Engineer: The target is a DUF1871 domain-containing protein from Spirosoma: MIRLGELRNQIYESIDTLLWEEWDPIAINNIAPRDEYQSYTPQLYSLAINGAAIDEVADALLRIEQEKMGLDGDSQHCRAVAEKIVAVTKKLALG

The starting nanobody, numbered sequentially, is: QVQLQESGGGLVQAGGSLRLSCAASGSVSTFRAFGWYRQAPGKEREFVAAIDRRGYAIYADSVKGRFTISRDNAKNTVYLQMNSLKPEDTAVYYCAVGITPRSGEVYWGQGTQVTVSS

The two are predicted to dock like this:
Amino acid sequence: MIRLGELRNQIYESIDTLLWEEWDPIAINNIAPRDEYQSYTPQLYSLAINGAAIDEVADALLRIEQEKMGLDGDSQHCRAVAEKIVAVTKKLALG
Amino acid sequence: QVQLQESGGGLVQAGGSLRLSCAASGSVSTFRAFGWYRQAPGKEREFVAAIDRRGYAIYADSVKGRFTISRDNAKNTVYLQMNSLKPEDTAVYYCAVGITPRSGEVYWGQGTQVTVSS
């Protein structure tokens, strides 16, 4: 039996891992410190736990790429990562 | 199969500047990202800066505004311009490179000593 706090921690950690392992928009996850993207985790966690649609999560990732990192942005990649964020959140919430 | 050669270290007075270079060579087609780490005696190796293929750079808070990382993709060389040096910047500085297609693999240089006298 999982307490609500443990469920929320599992969702948070899953999103944190997805940002590092899958998103990594500047391709530095084998050089930079592990915490490089962790400042973005609270925003994506909040969207996910409040039931944001895939497009909404993808837009948030794209804005970070464009506005915080100065990139053109890779909307297809952001959508792929957003799909995983939404999927893992639903899986853990239903499980 | 990847070799890194750091250069440019030395002794400098506080407030001074140094420029480190690191040339990468080997049998790989793409150097994905370069980084600099440093290690002072008795301390763990700490991150200094990294730069991707397009020139997007990240820095440790302790060096922001003083250090600038850059790269020359034609020469497979990364640079670290170090300004306003402090005695606490004294360390062995290591170059690192992440490569493709071998995602996750990092190669390290032998290190170059930087000593900042007070």
């Amino acid at each position: 039996m999982i307490r609500l706090g443990e469920l929320r921690n599992q969702i948070y950690e899953s999103i944190d891992t997805l940002l590092w392992e899958e998103w990594d928009p500047i391709a530095i996850n084998n050089i930079a410190p592990r915490d490089e993207y962790q400042s973005y985790t609270p925003q994506l966690y909040s969207l996910a736990i409040n039931g944001a649609a895939i497009d909404e999560v993808a837009d948030a990732l794209l804005r970070i790429e464009q506005e915080k990192m100065g990139l053109d942005g890779d909307s297809q990649h952001c959508r792929a990562v957003a799909e995983k964020i939404v999927a893992v959140t639903k899986k853990l919430a239903l499980g | 199969q990847v070799q890194l050669q750091e250069s440019g270290g030395g002794l400098v007075q506080a407030g001074g500047s140094l420029r480190l270079s690191c040339a990468a060579s080997g049998s790989v087609s793409t150097f994905r990202a370069f980084g600099w780490y440093r290690q002072a005696p008795g301390k763990e190796r700490e991150f200094v800066a990294a730069i991707d293929r397009r020139g997007y750079a990240i820095y440790a808070d302790s060096v922001k505004g003083r250090f600038t990382i850059s790269r020359d993709n034609a020469k497979n060389t990364v640079y670290l311009q170090m300004n306003s040096l402090k005695p606490e910047d004294t360390a062995v500085y290591y170059c690192a490179v992440g490569i493709t297609p071998r995602s996750g693999e990092v190669y390290w240089g032998q290190g170059t000593q930087v000593t900042v006298s007070s």

Analyst: All structures and binding outcomes here are computed, not measured.

Engineer: The first trial makes Y56R, V97Y and G104F in the binder. Y56 rests on target I26 and M69, while V97 grazes I31 and G104 grazes N30.

Analyst: The variant is predicted to bind worse and has no reliable pose. Arginine may suit that greasy patch poorly, but either added ring could also interfere.

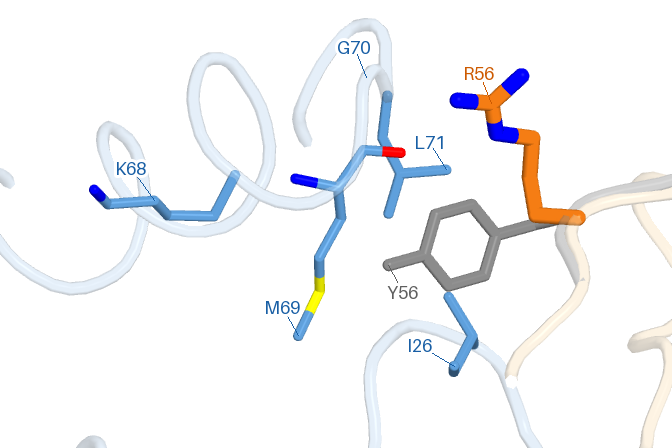
Y56R near target I26 and M69, with old side chains gray, new ones orange and target residues blue. These views use one predicted model apiece and draw its polar contacts as dashes; the text goes by what most predictions agree on, which may be fewer bonds.

Engineer: What about D52A, G98D and T100S? D52 lies against target I26, G98 brushes N30 and I31, and T100 has no steady partner.

Analyst: This is predicted to bind better and becomes the baseline. D98 hydrogen-bonds to target N30 and packs against N30 and I31, while A52 skims I26 and I28, and S100 skims N30. The new bond may help, as may removing a charge beside hydrophobic I26.

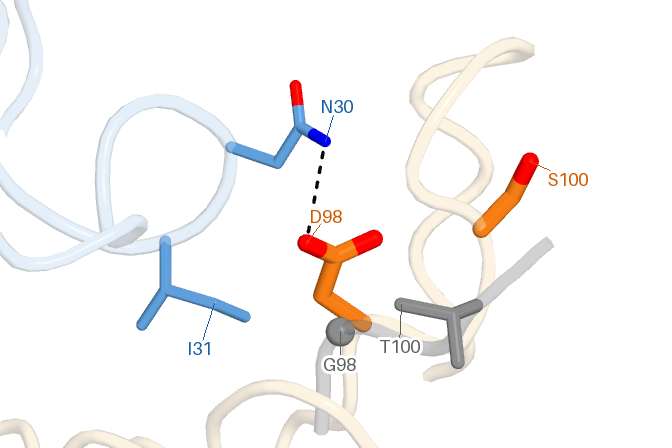
G98D and T100S beside target N30 and I31.

Engineer: Next come R32G, R54E and P101R. Only R32 has a steady contact, a hydrogen bond to the target's A27 backbone.

Analyst: Predicted binding is better, so all three carry forward. That bond disappears, binder I58 leaves target A32, and E54 only brushes I26. The contacts don't explain the gain.

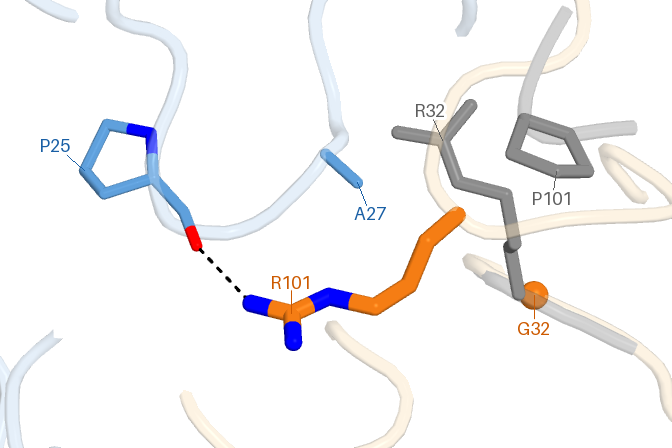
P101R and R32G with target P25 and A27.

Engineer: And E54D, Y56M and I58V? E54 brushes target I26, Y56 covers I26 and M69, and I58 meets I28 and E36.

Analyst: It is predicted to bind worse. M56 trades target M69 for L71, which D54 grazes, and V58 loses I28. Smaller side chains may cover this patch less well, despite new contacts elsewhere.

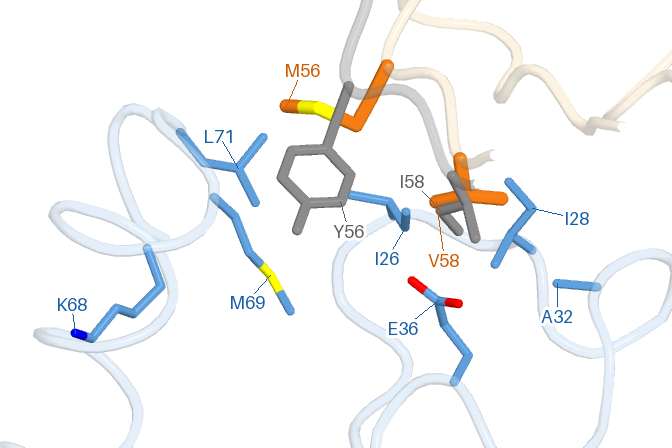
Y56M and I58V among target I26, I28, E36, M69 and L71.

Engineer: How do A96P, R101W and S103Q fare? A96 grazes target I31, S103 grazes N30, and R101 has no stable contact.

Analyst: Predicted binding is about the same, so the baseline stays. P96 packs against target I31 and W101 against A27, but the extra packing brings no net gain.

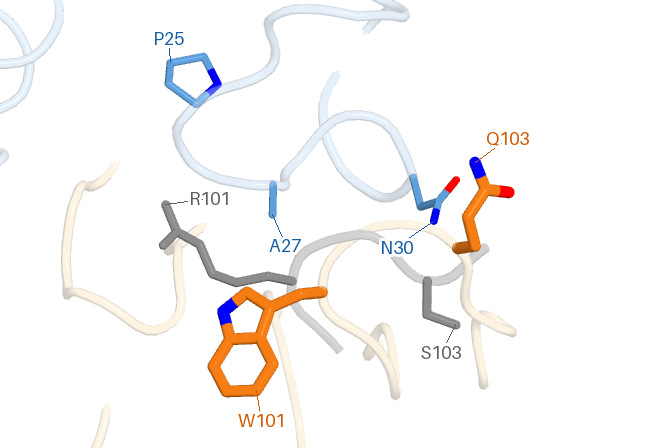
R101W and S103Q near target P25, A27 and N30.

Engineer: Take I99K and S103G. I99 has no steady partner, and S103 lightly touches target N30.

Analyst: The pair is predicted to bind better and is kept. Neither gains a contact, and binder I58 loses target I28. However, binder R102 now salt-bridges target D24 and rests on A27, while G104's backbone hydrogen-bonds to N30. Glycine's flexibility may let CDR3 settle differently.

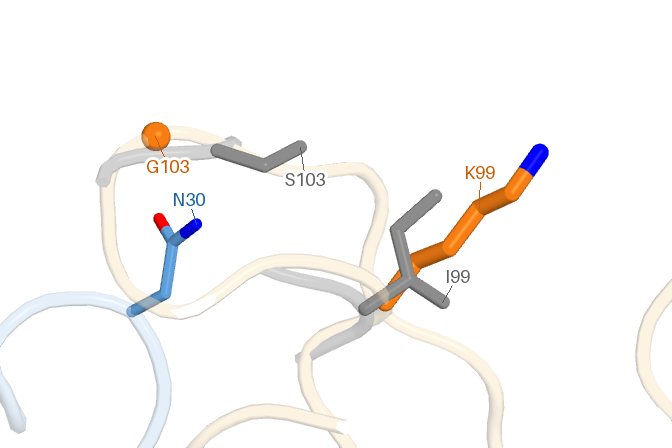
S103G and I99K with target N30.

Engineer: What of F34H, D98N and R102P? F34 skims target I31, D98 bonds to N30 and packs on N30 and I31, and R102 holds D24 and A27.

Analyst: They are predicted to bind worse. N98 hydrogen-bonds to target N30 and the A27 backbone but loses its packing, P102 loses the salt bridge, and binder A33 leaves I28 and I31. Looser packing could be responsible.

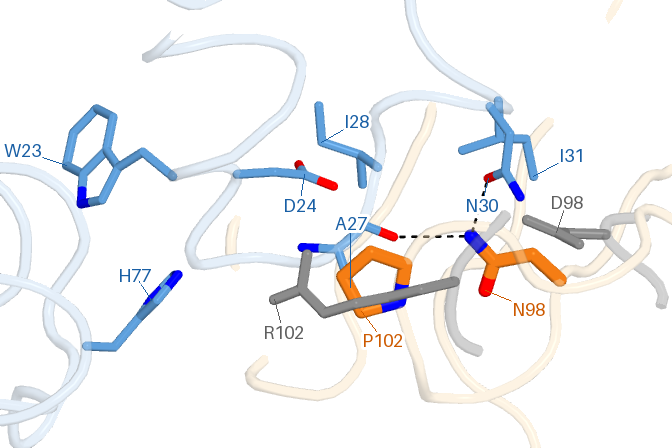
D98N and R102P near target D24, A27, N30 and I31.

Engineer: Now G35N, Y56I and A96P. G35 and A96 graze target I31, and Y56 sits on I26 and M69.

Analyst: Predicted binding is far worse, with no dependable pose. P96 appeared in a neutral trial, so suspicion falls more on crowding at 35 or losing the ring at 56.

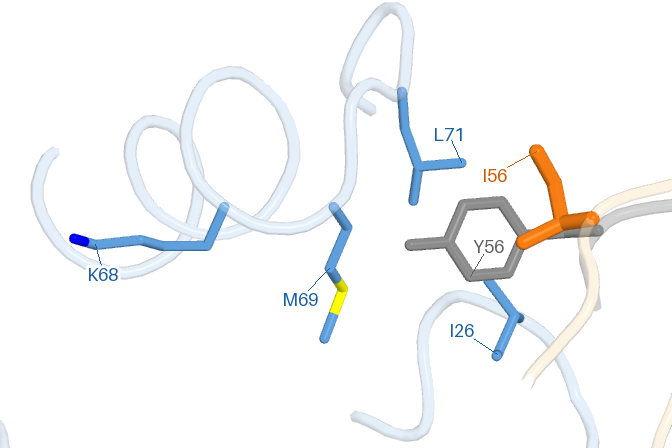
Y56I beside target I26, M69 and L71.

Engineer: Consider R102I and G104L. R102 engages target D24 and A27, and G104's backbone bonds to N30.

Analyst: This pair is predicted to bind far worse. Neither new residue keeps a steady contact. Branched hydrophobic side chains may disfavor the loop shape that reaches those target residues.

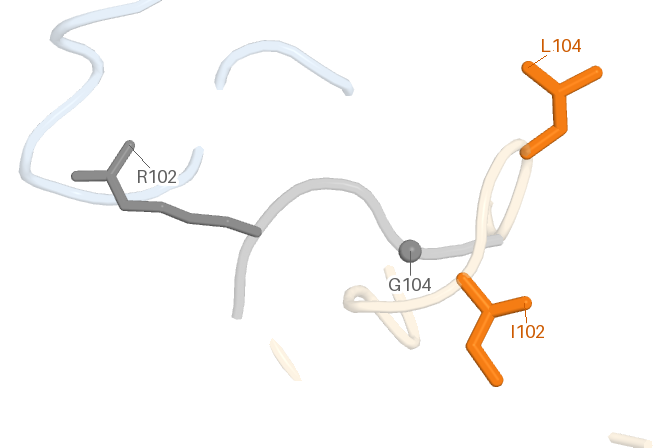
R102I and G104L, with no target residue near enough to draw.

Engineer: And I58Y with A96F? I58 currently packs against target A32 and E36, and A96 skims I31.

Analyst: The prediction is far worse binding, without a trustworthy pose. One or both rings may be too large for the space.

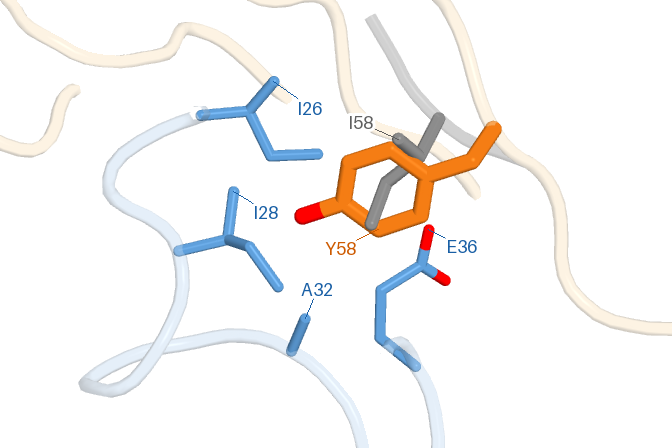
I58Y among target I26, I28, A32 and E36.

Engineer: Next are A52M, I58K and V106Y. A52 rests on target I26, I58 on A32 and E36, and V106 on N30 and I31.

Analyst: It is predicted to bind far worse, and no convincing pose emerges. Lysine could in principle pair with target E36, but all three mutations lengthen side chains at existing contacts, which suggests crowding.

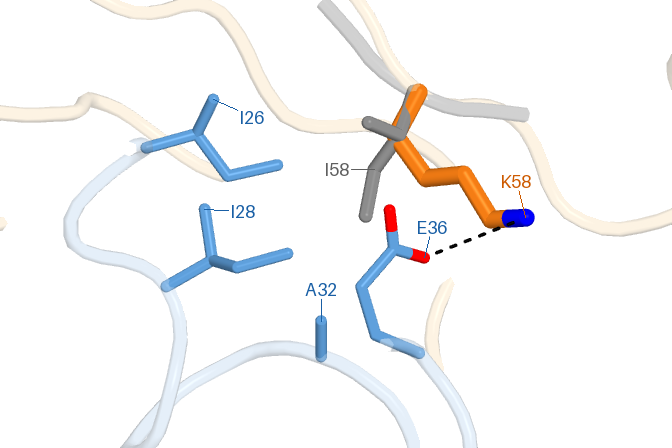
I58K near target I28, A32 and E36.

Engineer: What about F34W, A50E and R102Y? F34 and A50 brush target I31, while R102 grips D24 and A27.

Analyst: Binding is predicted to be far worse, and the pose is unresolved. Extra bulk or charge beside hydrophobic target I31 may hurt, though the salt-bridging arginine also goes.

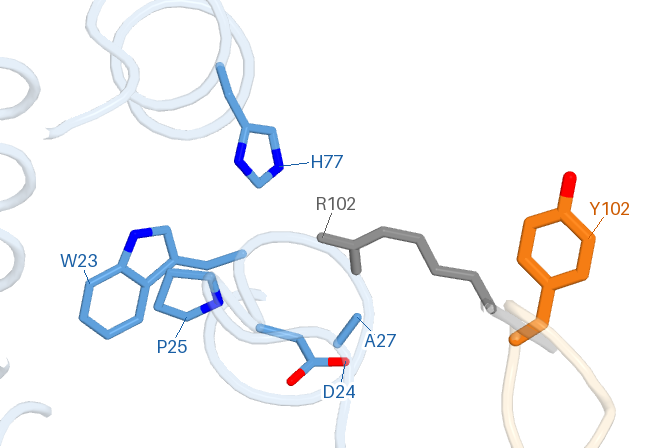
R102Y near target W23, D24 and A27.

Engineer: Then D98S, R101T and G103R? D98 engages target N30 and I31, R101 now lies on A27, and G103 grazes N30.

Analyst: Together they are predicted to bind far worse. S98 loses the bond to target N30, and T101 only skims A27. R103 gains a salt bridge to target E21, which apparently cannot compensate.

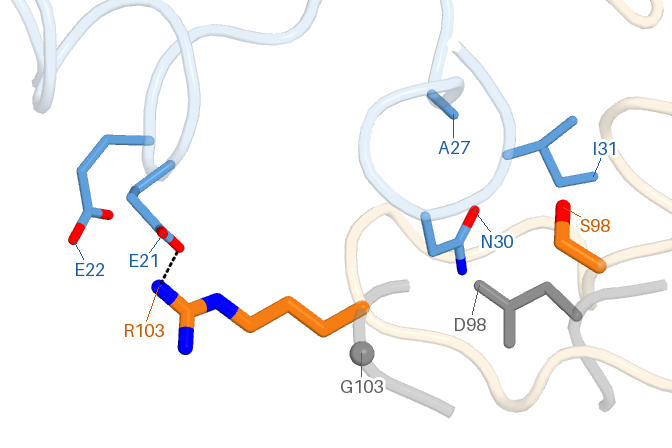
D98S and G103R with target E21, N30 and I31.

Engineer: Take Y56W, I58M and R102H. Their old partners on the target are I26 and M69, A32 and E36, and D24 and A27, respectively.

Analyst: Far worse binding is predicted. W56 keeps target I26 and hydrogen-bonds to the M69 backbone instead of packing there. M58 meets I28 and E36, while H102 has no steady partner. Any of these shifts could contribute.

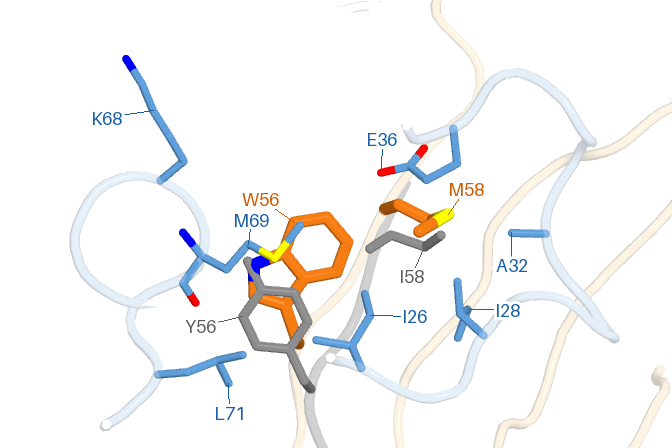
Y56W and I58M near target I26, I28, E36 and M69.

Engineer: How about V28S, R102G and E105D? V28 and E105 lack steady contacts, while R102 holds target D24 and A27.

Analyst: This is predicted to bind better and becomes the baseline. The salt bridge goes, so it is dispensable, as are G104's bond and D98's packing on target N30. Binder R101 gains a hydrogen bond to the target's P25 backbone, and I58 regains I28. Glycine may permit a loop shape that the other replacements at 102 do not, though its effect isn't isolated.

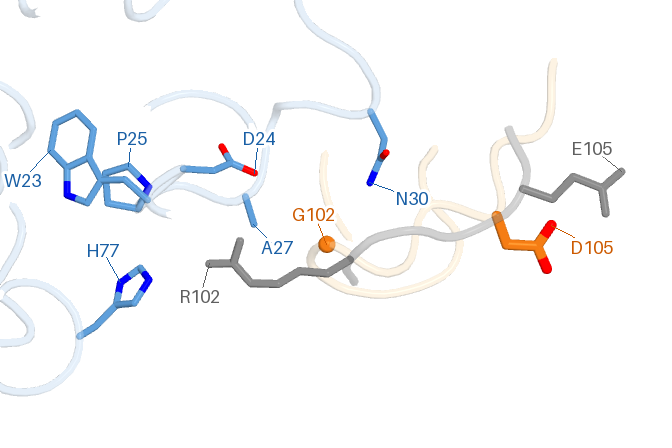
R102G and E105D near target D24, P25, A27 and N30.

Engineer: And I58V, G104R and V106F? I58 packs against target I28 and E36, G104 brushes N30, and V106 covers N30 and I31.

Analyst: The variant is predicted to bind far worse. V58 again loses target I28, R104 only grazes E21 and N30, and F106 keeps valine's partners. Lost packing or a crowded CDR3 may outweigh small gains elsewhere.

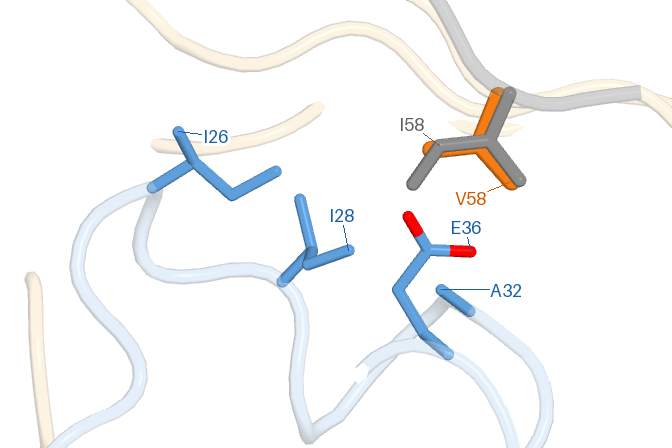
I58V beside target I26, I28, A32 and E36.

Engineer: Which design is best overall?

Analyst: The baseline after V28S, R102G and E105D, which has a confident modelled interface and is predicted to bind far better than the start: QVQLQESGGGLVQAGGSLRLSCAASGSSSTFGAFGWYRQAPGKEREFVAAIAREGYAIYADSVKGRFTISRDNAKNTVYLQMNSLKPEDTAVYYCAVDKSRGGGDVYWGQGTQVTVSS

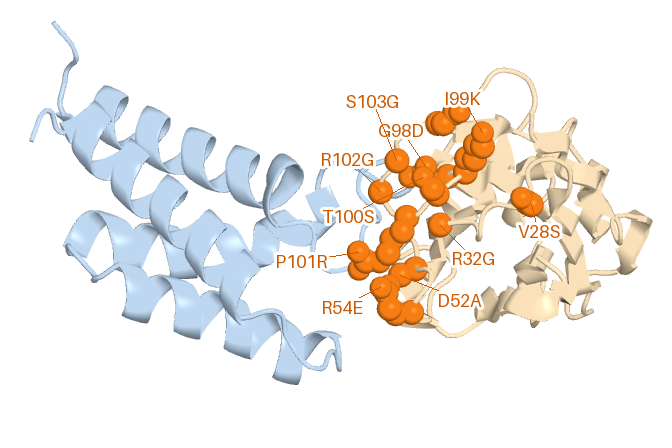
The final complex, with target pale blue, binder pale orange and changed side chains as orange spheres.

Engineer: What does this target want from a binder?

Analyst: The predictions favor a close hydrophobic fit along the target's P25 to P33 loop. Binder A52 and Y56 cover I26, with Y56 also on M69. I58 meets I28 and E36, F47 meets P33, and A33 and V106 meet I31. Hydrogen bonds run from binder D98 to target N30, Y37 to the I31 backbone, and R101 to the P25 backbone.

They also favor glycines at binder 102 to 104. They disfavor replacing Y56, I58 or D98, adding bulk near target I31, and trading fit for a salt bridge. Every trial combines mutations, so these individual preferences remain inferences.